Engineer: The site poses a problem of mixed chemistry: a binder has to cover exposed strands bearing small and aromatic side chains, while accommodating the acidic helix and loops around them. The target is a CopG family ribbon-helix-helix protein from Pseudomonadota.

Target: MHFVAVIDKEPGSAFGIRFPEAPGCFSAADSFEDILPNAVEALALYFEDGEEAEPRGLEAVREEVAQDVAAGAFLMLVPHVPERRRTVRVNLSLDKGLLDTLDEAARMRGMTRSAFVARAAAREIRDPAG

Starting minibinder: SELERAKEILREIREAFPEAYEDAEEEVEAIDTIIRRLDSGDFTAEDMYKAARLLRDVPPEYRKLAKELLRLLWELLQAMKKARAAAQ

Backbone model:
Amino acid sequence: MHFVAVIDKEPGSAFGIRFPEAPGCFSAADSFEDILPNAVEALALYFEDGEEAEPRGLEAVREEVAQDVAAGAFLMLVPHVPERRRTVRVNLSLDKGLLDTLDEAARMRGMTRSAFVARAAAREIRDPAG
Amino acid sequence: SELERAKEILREIREAFPEAYEDAEEEVEAIDTIIRRLDSGDFTAEDMYKAARLLRDVPPEYRKLAKELLRLLWELLQAMKKARAAAQ
Repeated sequence: MHFVAVIDKEPGSAFGIRFPEAPGCFSAADSFEDILPNAVEALALYFEDGEEAEPRGLEAVREEVAQDVAAGAFLMLVPHVPERRRTVRVNLSLDKGLLDTLDEAARMRGMTRSAFVARAAAREIRDPAG
Repeated sequence: SELERAKEILREIREAFPEAYEDAEEEVEAIDTIIRRLDSGDFTAEDMYKAARLLRDVPPEYRKLAKELLRLLWELLQAMKKARAAAQ
């Protein structure tokens, strides 16, 4: 199942992400590469609360947002990938050197900080080396 | 009004962050900034997207309220952009 995202960018701003087929579903991205992952995440969170929305189709949405497209917005088909686990926000205090090294390792693997930490923690839980 | 409803929701969520999280000062300051920019009419697309990022982290019981807020903020942004264009 795919929903249509409308992507826009104003000067000095991040990429804006919104879903005409899912009112109230908004996200943003600092780079083009982050648009799709952030859009997928936003859509998954949108439906976690029992929201019921159906795709109307690319042509219908394109007609609805024709003015935005004329002004420079573009459209992207975003798969709805239901999230089976809840992600919660936590605050951590870490050594700066460790954090910098961790971030570089995550970047080299094409992972976010959170994904790297979650994988490392899950691995340590399954197979403690100590 | 939409403005007053949006500010009401912002104040409620403002209280929710320090109740749910130990180090929520940045979120509280971000919400206060959004309220000030709504009141001054200086609310921008960048502010909208900062709100969207901030509200991704609301406690789960506030997620429906956050979706209502984001819809209201979007409508307010469109109205302000229209008003600015008419003033040129």

Analyst: Every structure and outcome here is computed, with no measured affinity behind it. The binder meets the target mainly through its helices 3 and 4.

Engineer: Take binder swaps F17N and R56Q. F17 grazes target R89, while R56, in helix 3, forms a salt bridge with target E41 and rests on L45. Is this variant affinity-enhancing, affinity-reducing or neutral?

Analyst: Neutral, by prediction, so the start remains the running best. The binder shifts, N17 makes no lasting contact, and Q56 keeps only target L45. The salt bridge seems dispensable in this setting.

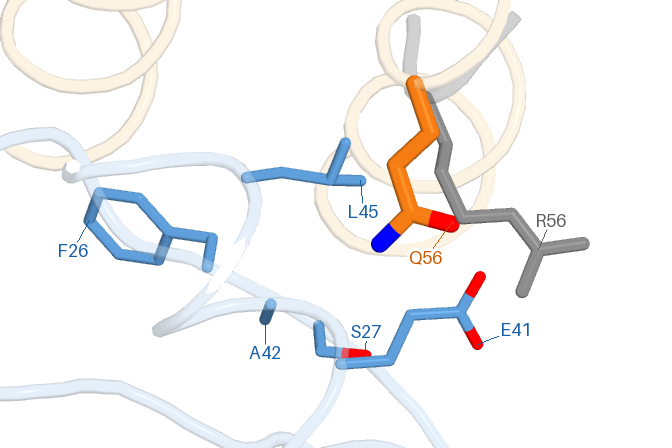
R56Q near target E41 and L45, with the old side chain gray, the new one orange and target residues blue. Only one of the repeated predictions is pictured each time, with dashes for its possible hydrogen bonds; only those that persist from model to model count as bonds in the text.

Engineer: R53K and D57I are both in helix 3. R53 lies on target A28 and pairs with D30, and D57 touches target R89. Is this a worse binder than the running best?

Analyst: Yes, it is predicted to bind far worse, with no reliable placement on the target. Shortening one charged side chain and removing another's charge may upset the pairing, but either swap could be responsible.

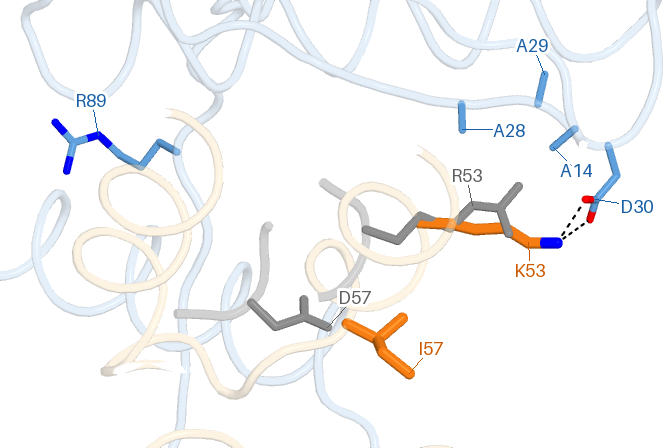
R53K and D57I with target A28, D30 and R89.

Engineer: Is R53H alone, at that same contact with target A28 and D30, an upgrade?

Analyst: No, a predicted downgrade. H53 holds no lasting contact. Histidine is shorter and mostly uncharged, so it probably cannot reach the strand or pair with the acid.

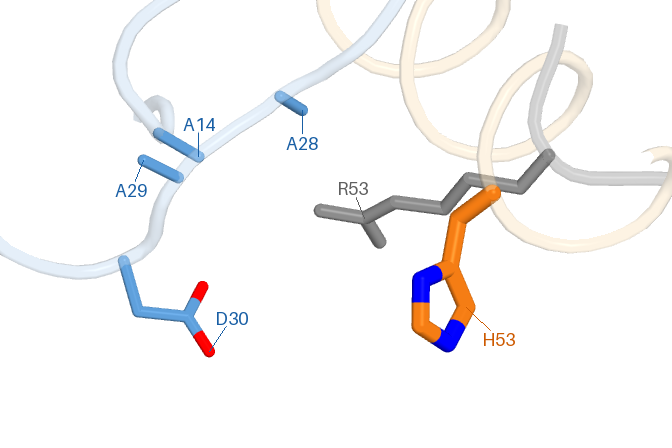
R53H with target A28 and D30.

Engineer: Y49, in helix 3, hydrogen-bonds to target D8 and covers G16 and A28. How would you classify Y49W?

Analyst: Affinity-enhancing in the model, and it becomes the running best. W49 gives up the hydrogen bond but covers target F26 as well as G16 and A28. Glycine and alanine leave the strand surface open, which likely suits a broader ring.

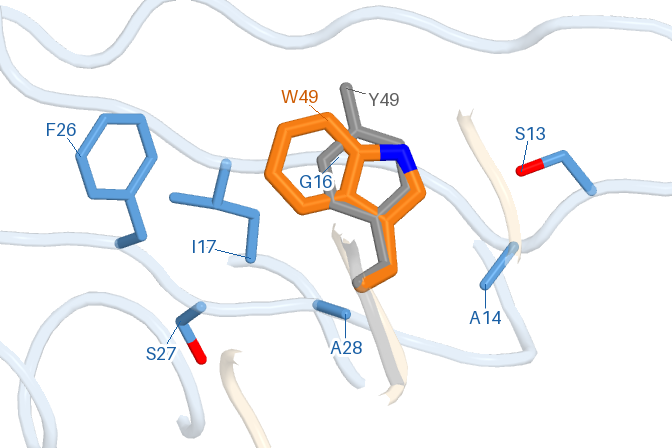
Y49W with target G16, F26 and A28.

Engineer: In helix 4, K64 pairs with target E51 and L70 sits against target F26. Do K64L and L70K make a worse binder?

Analyst: Yes, far worse by prediction, and no dependable complex emerges. One swap removes a salt bridge and the other puts a charge beside an aromatic ring, so both are plausible causes.

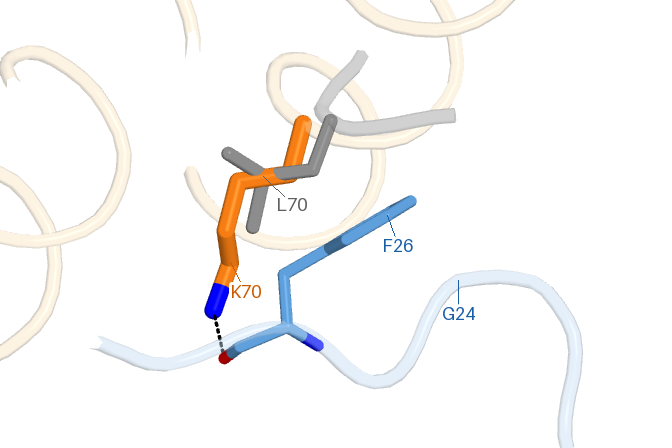
L70K with target G24 and F26.

Engineer: E46, in helix 3, hydrogen-bonds to target S13 and the A14 backbone. R63, in helix 4, pairs with target E48 and D49. Is E46W with R63M an upgrade?

Analyst: No, a large predicted downgrade, with the binder's position left uncertain. Losing polar anchors at two separate places may be too much, though their effects cannot be separated.

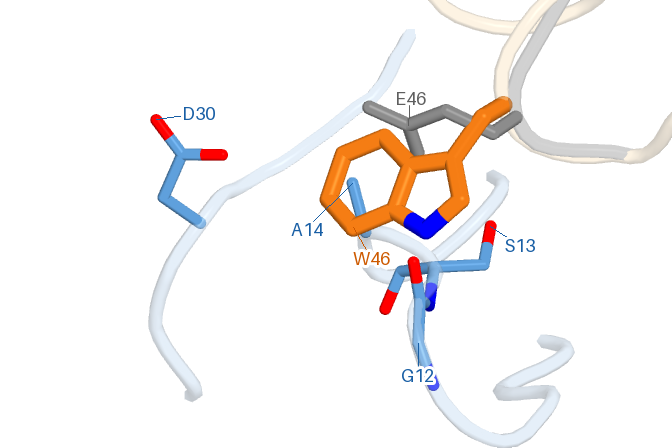
E46W near target S13 and A14, with the variant overlaid on the earlier design's placement.

Engineer: A52, in helix 3, touches target F26, and R71, in helix 4, touches target P23. Where does A52V with R71P fall?

Analyst: It is predicted to enhance affinity, and both swaps enter the running best. V52 reaches target F26 and S27, and P71 meets G24 and F26. Binder K67 gains packing on target D49 but loses a backbone hydrogen bond, and binder R63 loses target E48. Closer nonpolar packing around F26 may outweigh those losses, though neither swap can be credited alone.

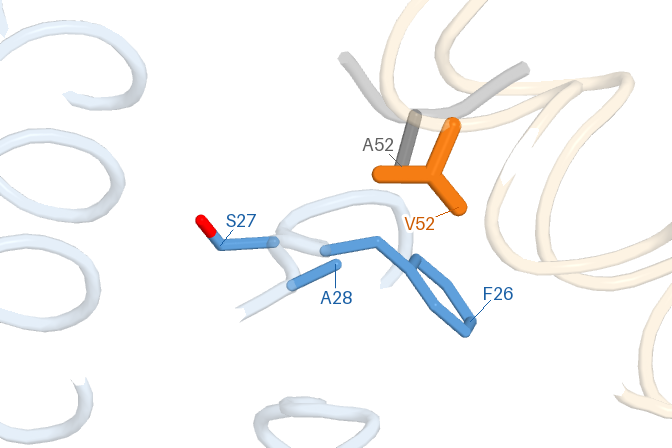
A52V with target F26, S27 and A28.

Engineer: P18, in helix 1, has no lasting target contact, and M48, in helix 3, lies against target F26. Is binding worse after P18A and M48F?

Analyst: Yes, the model has it far worse. A18 stays clear and F48 still meets target F26, but the binder shifts. Its W49 trades target A14 for I17, its A45 leaves target E10, and its K64 leaves target E51. A rigid ring may fit less well than flexible methionine, or P18A may alter the fold.

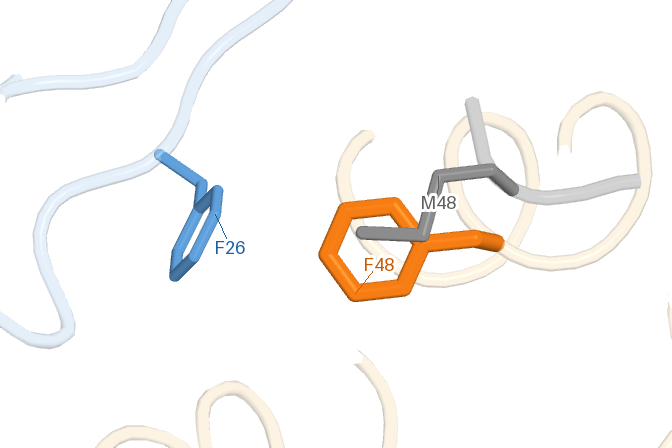
M48F with target F26.

Engineer: A45, in helix 3, touches target E10, while P60, in helix 4, holds no contact. Are A45K and P60E an upgrade?

Analyst: No, a large downgrade is expected. K45 forms salt bridges with target D8 and E10, and E60 makes no lasting contact. However, the binder moves, and its R63 and K64 lose their bridges to target D49 and E51. The new pairs may come at the expense of the old ones.

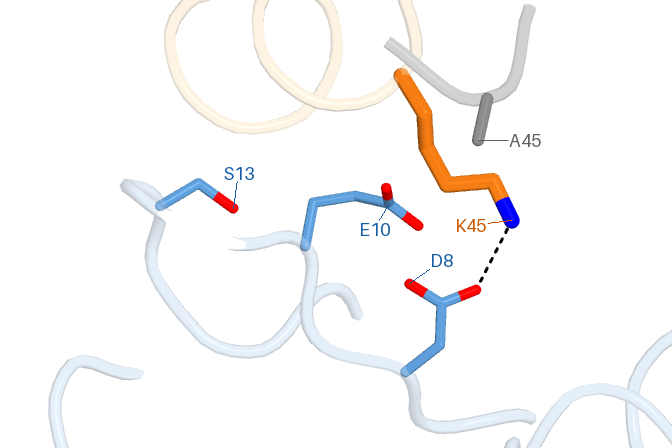
A45K with target D8 and E10.

Engineer: Now combine A45K, at that E10 contact, with E46V. Binder E46 currently only brushes target G12 and S13. Which class is this?

Analyst: Affinity-reducing, as computed. K45 pairs with target D8, and V46 lies on target E10 and S13. The binder shifts again and loses the same two helix 4 bridges, suggesting that extra contact at this loop does not repay the displacement.

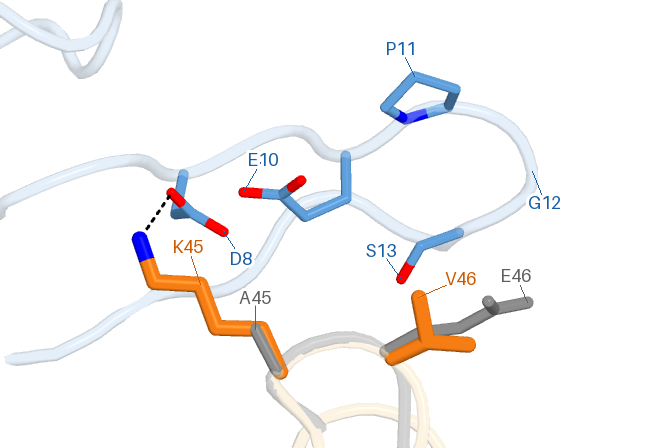
A45K and E46V near target D8, E10 and S13, with the old binder overlaid on the new placement.

Engineer: R56 has no lasting contact in the running best, and K81, in helix 4, pairs with target E10. Do R56M and K81E weaken binding?

Analyst: Yes, greatly, according to the prediction. M56 only skims target F26 and S27, E81 puts a negative charge beside target E10, and binder K64 loses its bridge. Repulsion is a likely contributor, although it is not isolated.

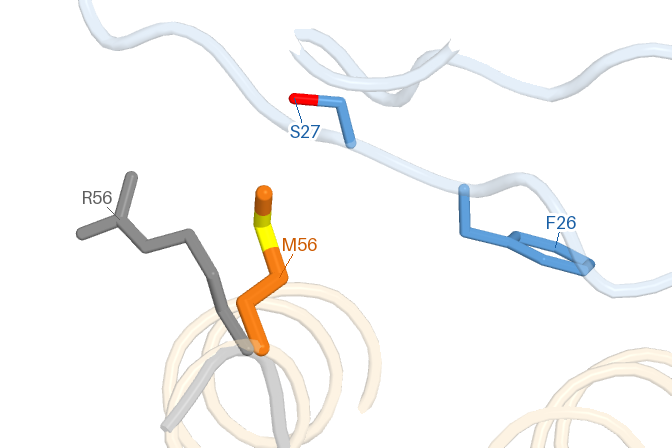
R56M near target F26 and S27, with the old binder overlaid on the new placement.

Engineer: Is E46V by itself, at the light contact with target G12 and S13, an upgrade?

Analyst: No, a modelled downgrade. V46 rests on target S13, but the binder shifts, its W49 leaves target A14, and its K64 leaves target E51. So this swap is costly even without A45K. The glutamate's slight contacts do not explain why.

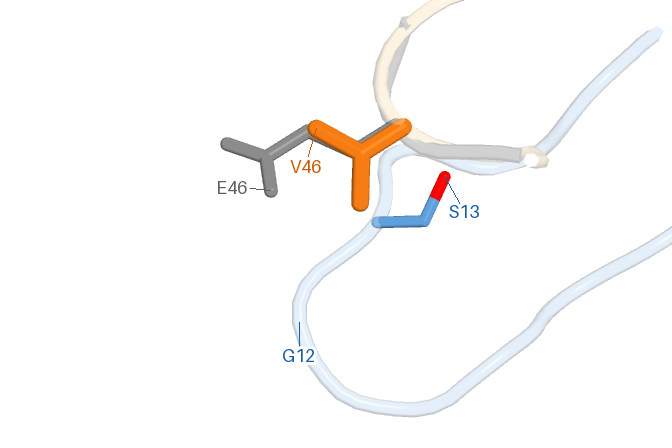
E46V with target G12 and S13.

Engineer: L70 touches target F26, and P71 touches G24 and F26. How do you classify L70P with P71E?

Analyst: As affinity-reducing, in the prediction. Both new residues meet target F26, and E71 hydrogen-bonds to the G24 backbone, yet binder W49 and K64 again lose target A14 and E51. Proline at 70 may distort the helix, or a charge may suit this nonpolar patch poorly.

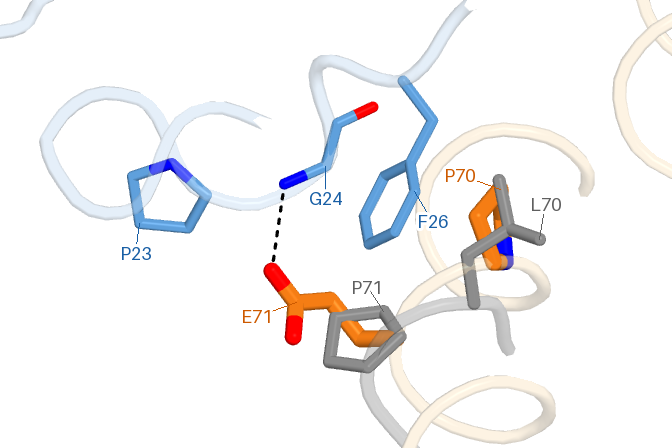
L70P and P71E with target P23, G24 and F26.

Engineer: E46T and P71Y alter the light contact with target G12 and S13 and the packing on G24 and F26. Is the result a worse binder?

Analyst: Yes, it is expected to bind far worse. T46 and Y71 only graze those same residues, and binder K64 loses its bridge. Tyrosine may be too bulky to settle there, though threonine may share the blame.

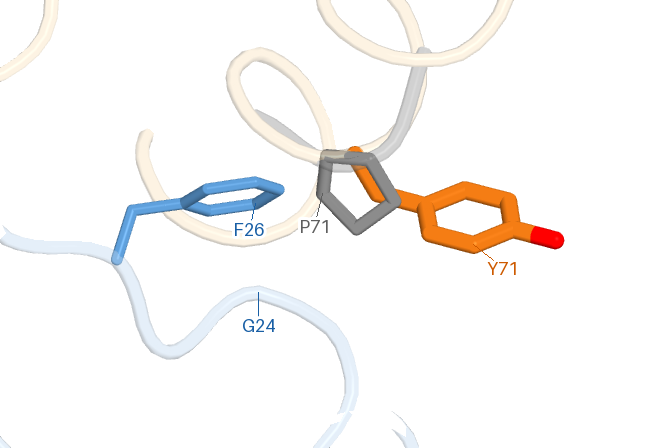
P71Y near target G24 and F26, with the old binder overlaid on the new placement.

Engineer: W49 covers target A14, G16 and F26, and R53 pairs with target D30. Would W49R with R53K be an upgrade?

Analyst: No, a large computed downgrade. The binder adopts a different placement, with both new residues pairing with target E41 and R49 touching N38. Without its ring, helix 3 probably loses its hold on the strands and follows the acid.

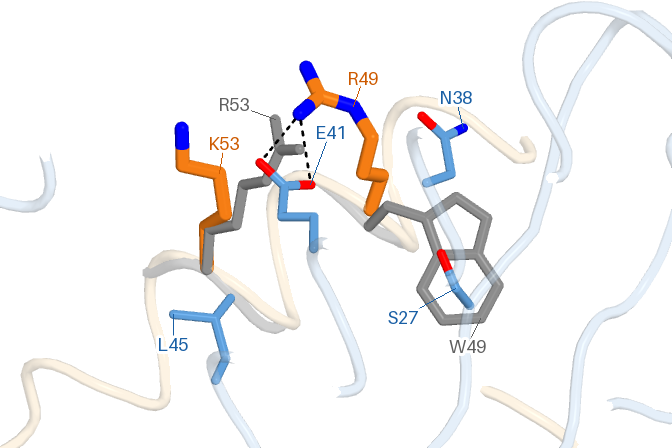
W49R and R53K near target N38 and E41, with the old binder overlaid on the new placement.

Engineer: Consider R53W with P71V, where the old residues pair with target D30 and lie on target G24 and F26, respectively. Enhancing, reducing or neutral?

Analyst: Affinity-enhancing by prediction, and both swaps join the running best. W53 lies on target A28 and V71 on P23. Binder W49 loses target F26, but binder R56 now hydrogen-bonds to target S27 and the F26 backbone and touches L45. The broad ring may suit the flat strand, and valine should strain a helix less than proline, but their shares are unknown.

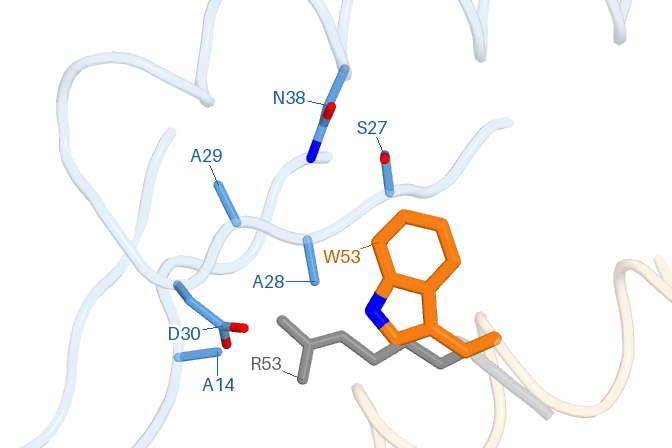
R53W with target S27, A28 and D30.

Engineer: R63 pairs with target D49, and K81 with target E10. Is the binder worse after R63K and K81Y?

Analyst: Yes, far worse in the model, which finds no trustworthy arrangement. Tyrosine cannot form a salt bridge, and lysine lacks arginine's reach, so both pairings may suffer.

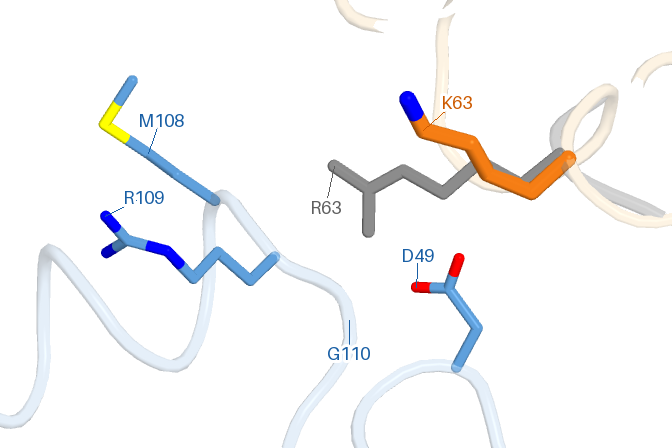
R63K near target D49, with the variant overlaid on the earlier design's placement.

Engineer: In this running best, E46 hydrogen-bonds to target S13 and the A14 backbone. Is E46K an upgrade?

Analyst: No, a predicted downgrade. K46 only brushes target G12 and S13, binder W49 trades target A28 for F26, and binder R56 loses its hydrogen bonds. Lysine cannot accept hydrogen bonds as glutamate does, which may unsettle helix 3.

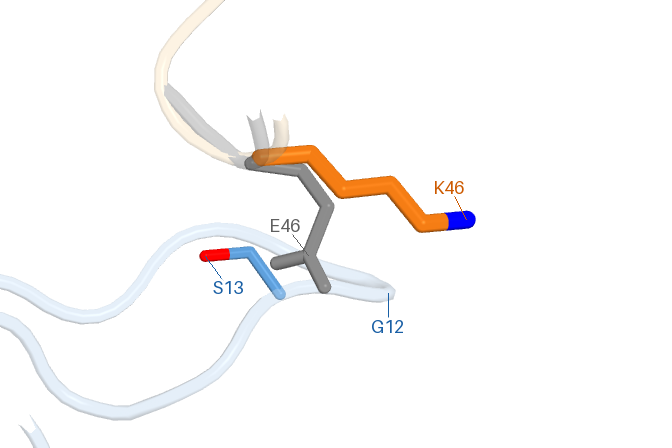
E46K near target G12 and S13, with the old binder overlaid on the new placement.

Engineer: W53 covers target A28, while R56 bonds to target F26, S27 and E41 and touches L45. How do W53K and R56M classify?

Analyst: Affinity-reducing, as modelled. K53 touches target A28 and pairs with D30, but M56 merely skims F26. Binder W49 trades target A14 and A28 for F26, and binder V71 leaves target P23. One salt bridge apparently cannot replace the ring and the arginine's network together.

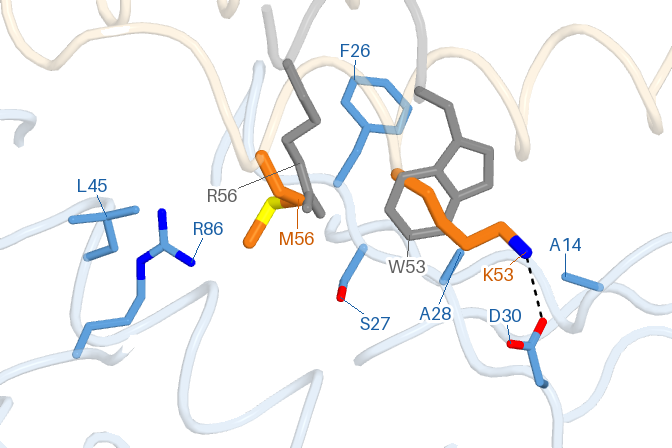
W53K and R56M with target F26, S27, A28 and D30.

Engineer: Which design is best overall, and what does this target want?

Analyst: The best carries Y49W, A52V, R53W and valine in place of the original R71. It is predicted to bind far better than the start, with a confidently modelled interface.

Final design: SELERAKEILREIREAFPEAYEDAEEEVEAIDTIIRRLDSGDFTAEDMWKAVWLLRDVPPEYRKLAKELLVLLWELLQAMKKARAAAQ

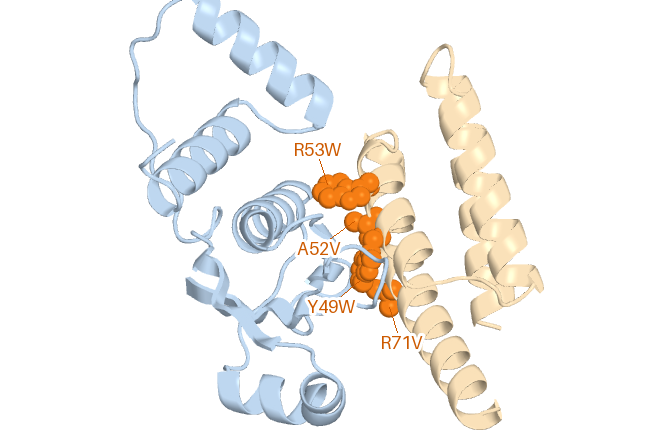
The final complex, with the target pale blue, the binder pale orange and side chains that differ from the start as orange spheres.

Analyst: The predictions favor a nonpolar center. Binder W49 and W53 lay broad rings over target A14, G16 and A28, while binder M48, V52, L70 and W74 surround target F26, and compact V71 meets target P23. Only the tryptophan at 49 has a gain attributable to it alone.

Around that center, they favor glutamate at binder position 46 for the target S13 loop, a small residue at 45, and arginine at 56 for target S27 and E41, although glutamine there is tolerated early on. Binder R63, K64, K67 and K81 supply positive charges for target D49, E51 and E10.

The predictions argue against replacing E46 or putting histidine at 53. From paired swaps, and so less firmly, they also discourage charges or extra aromatic bulk beside target F26, an acid facing target E10, and new salt bridges that pull the binder away from its existing ones.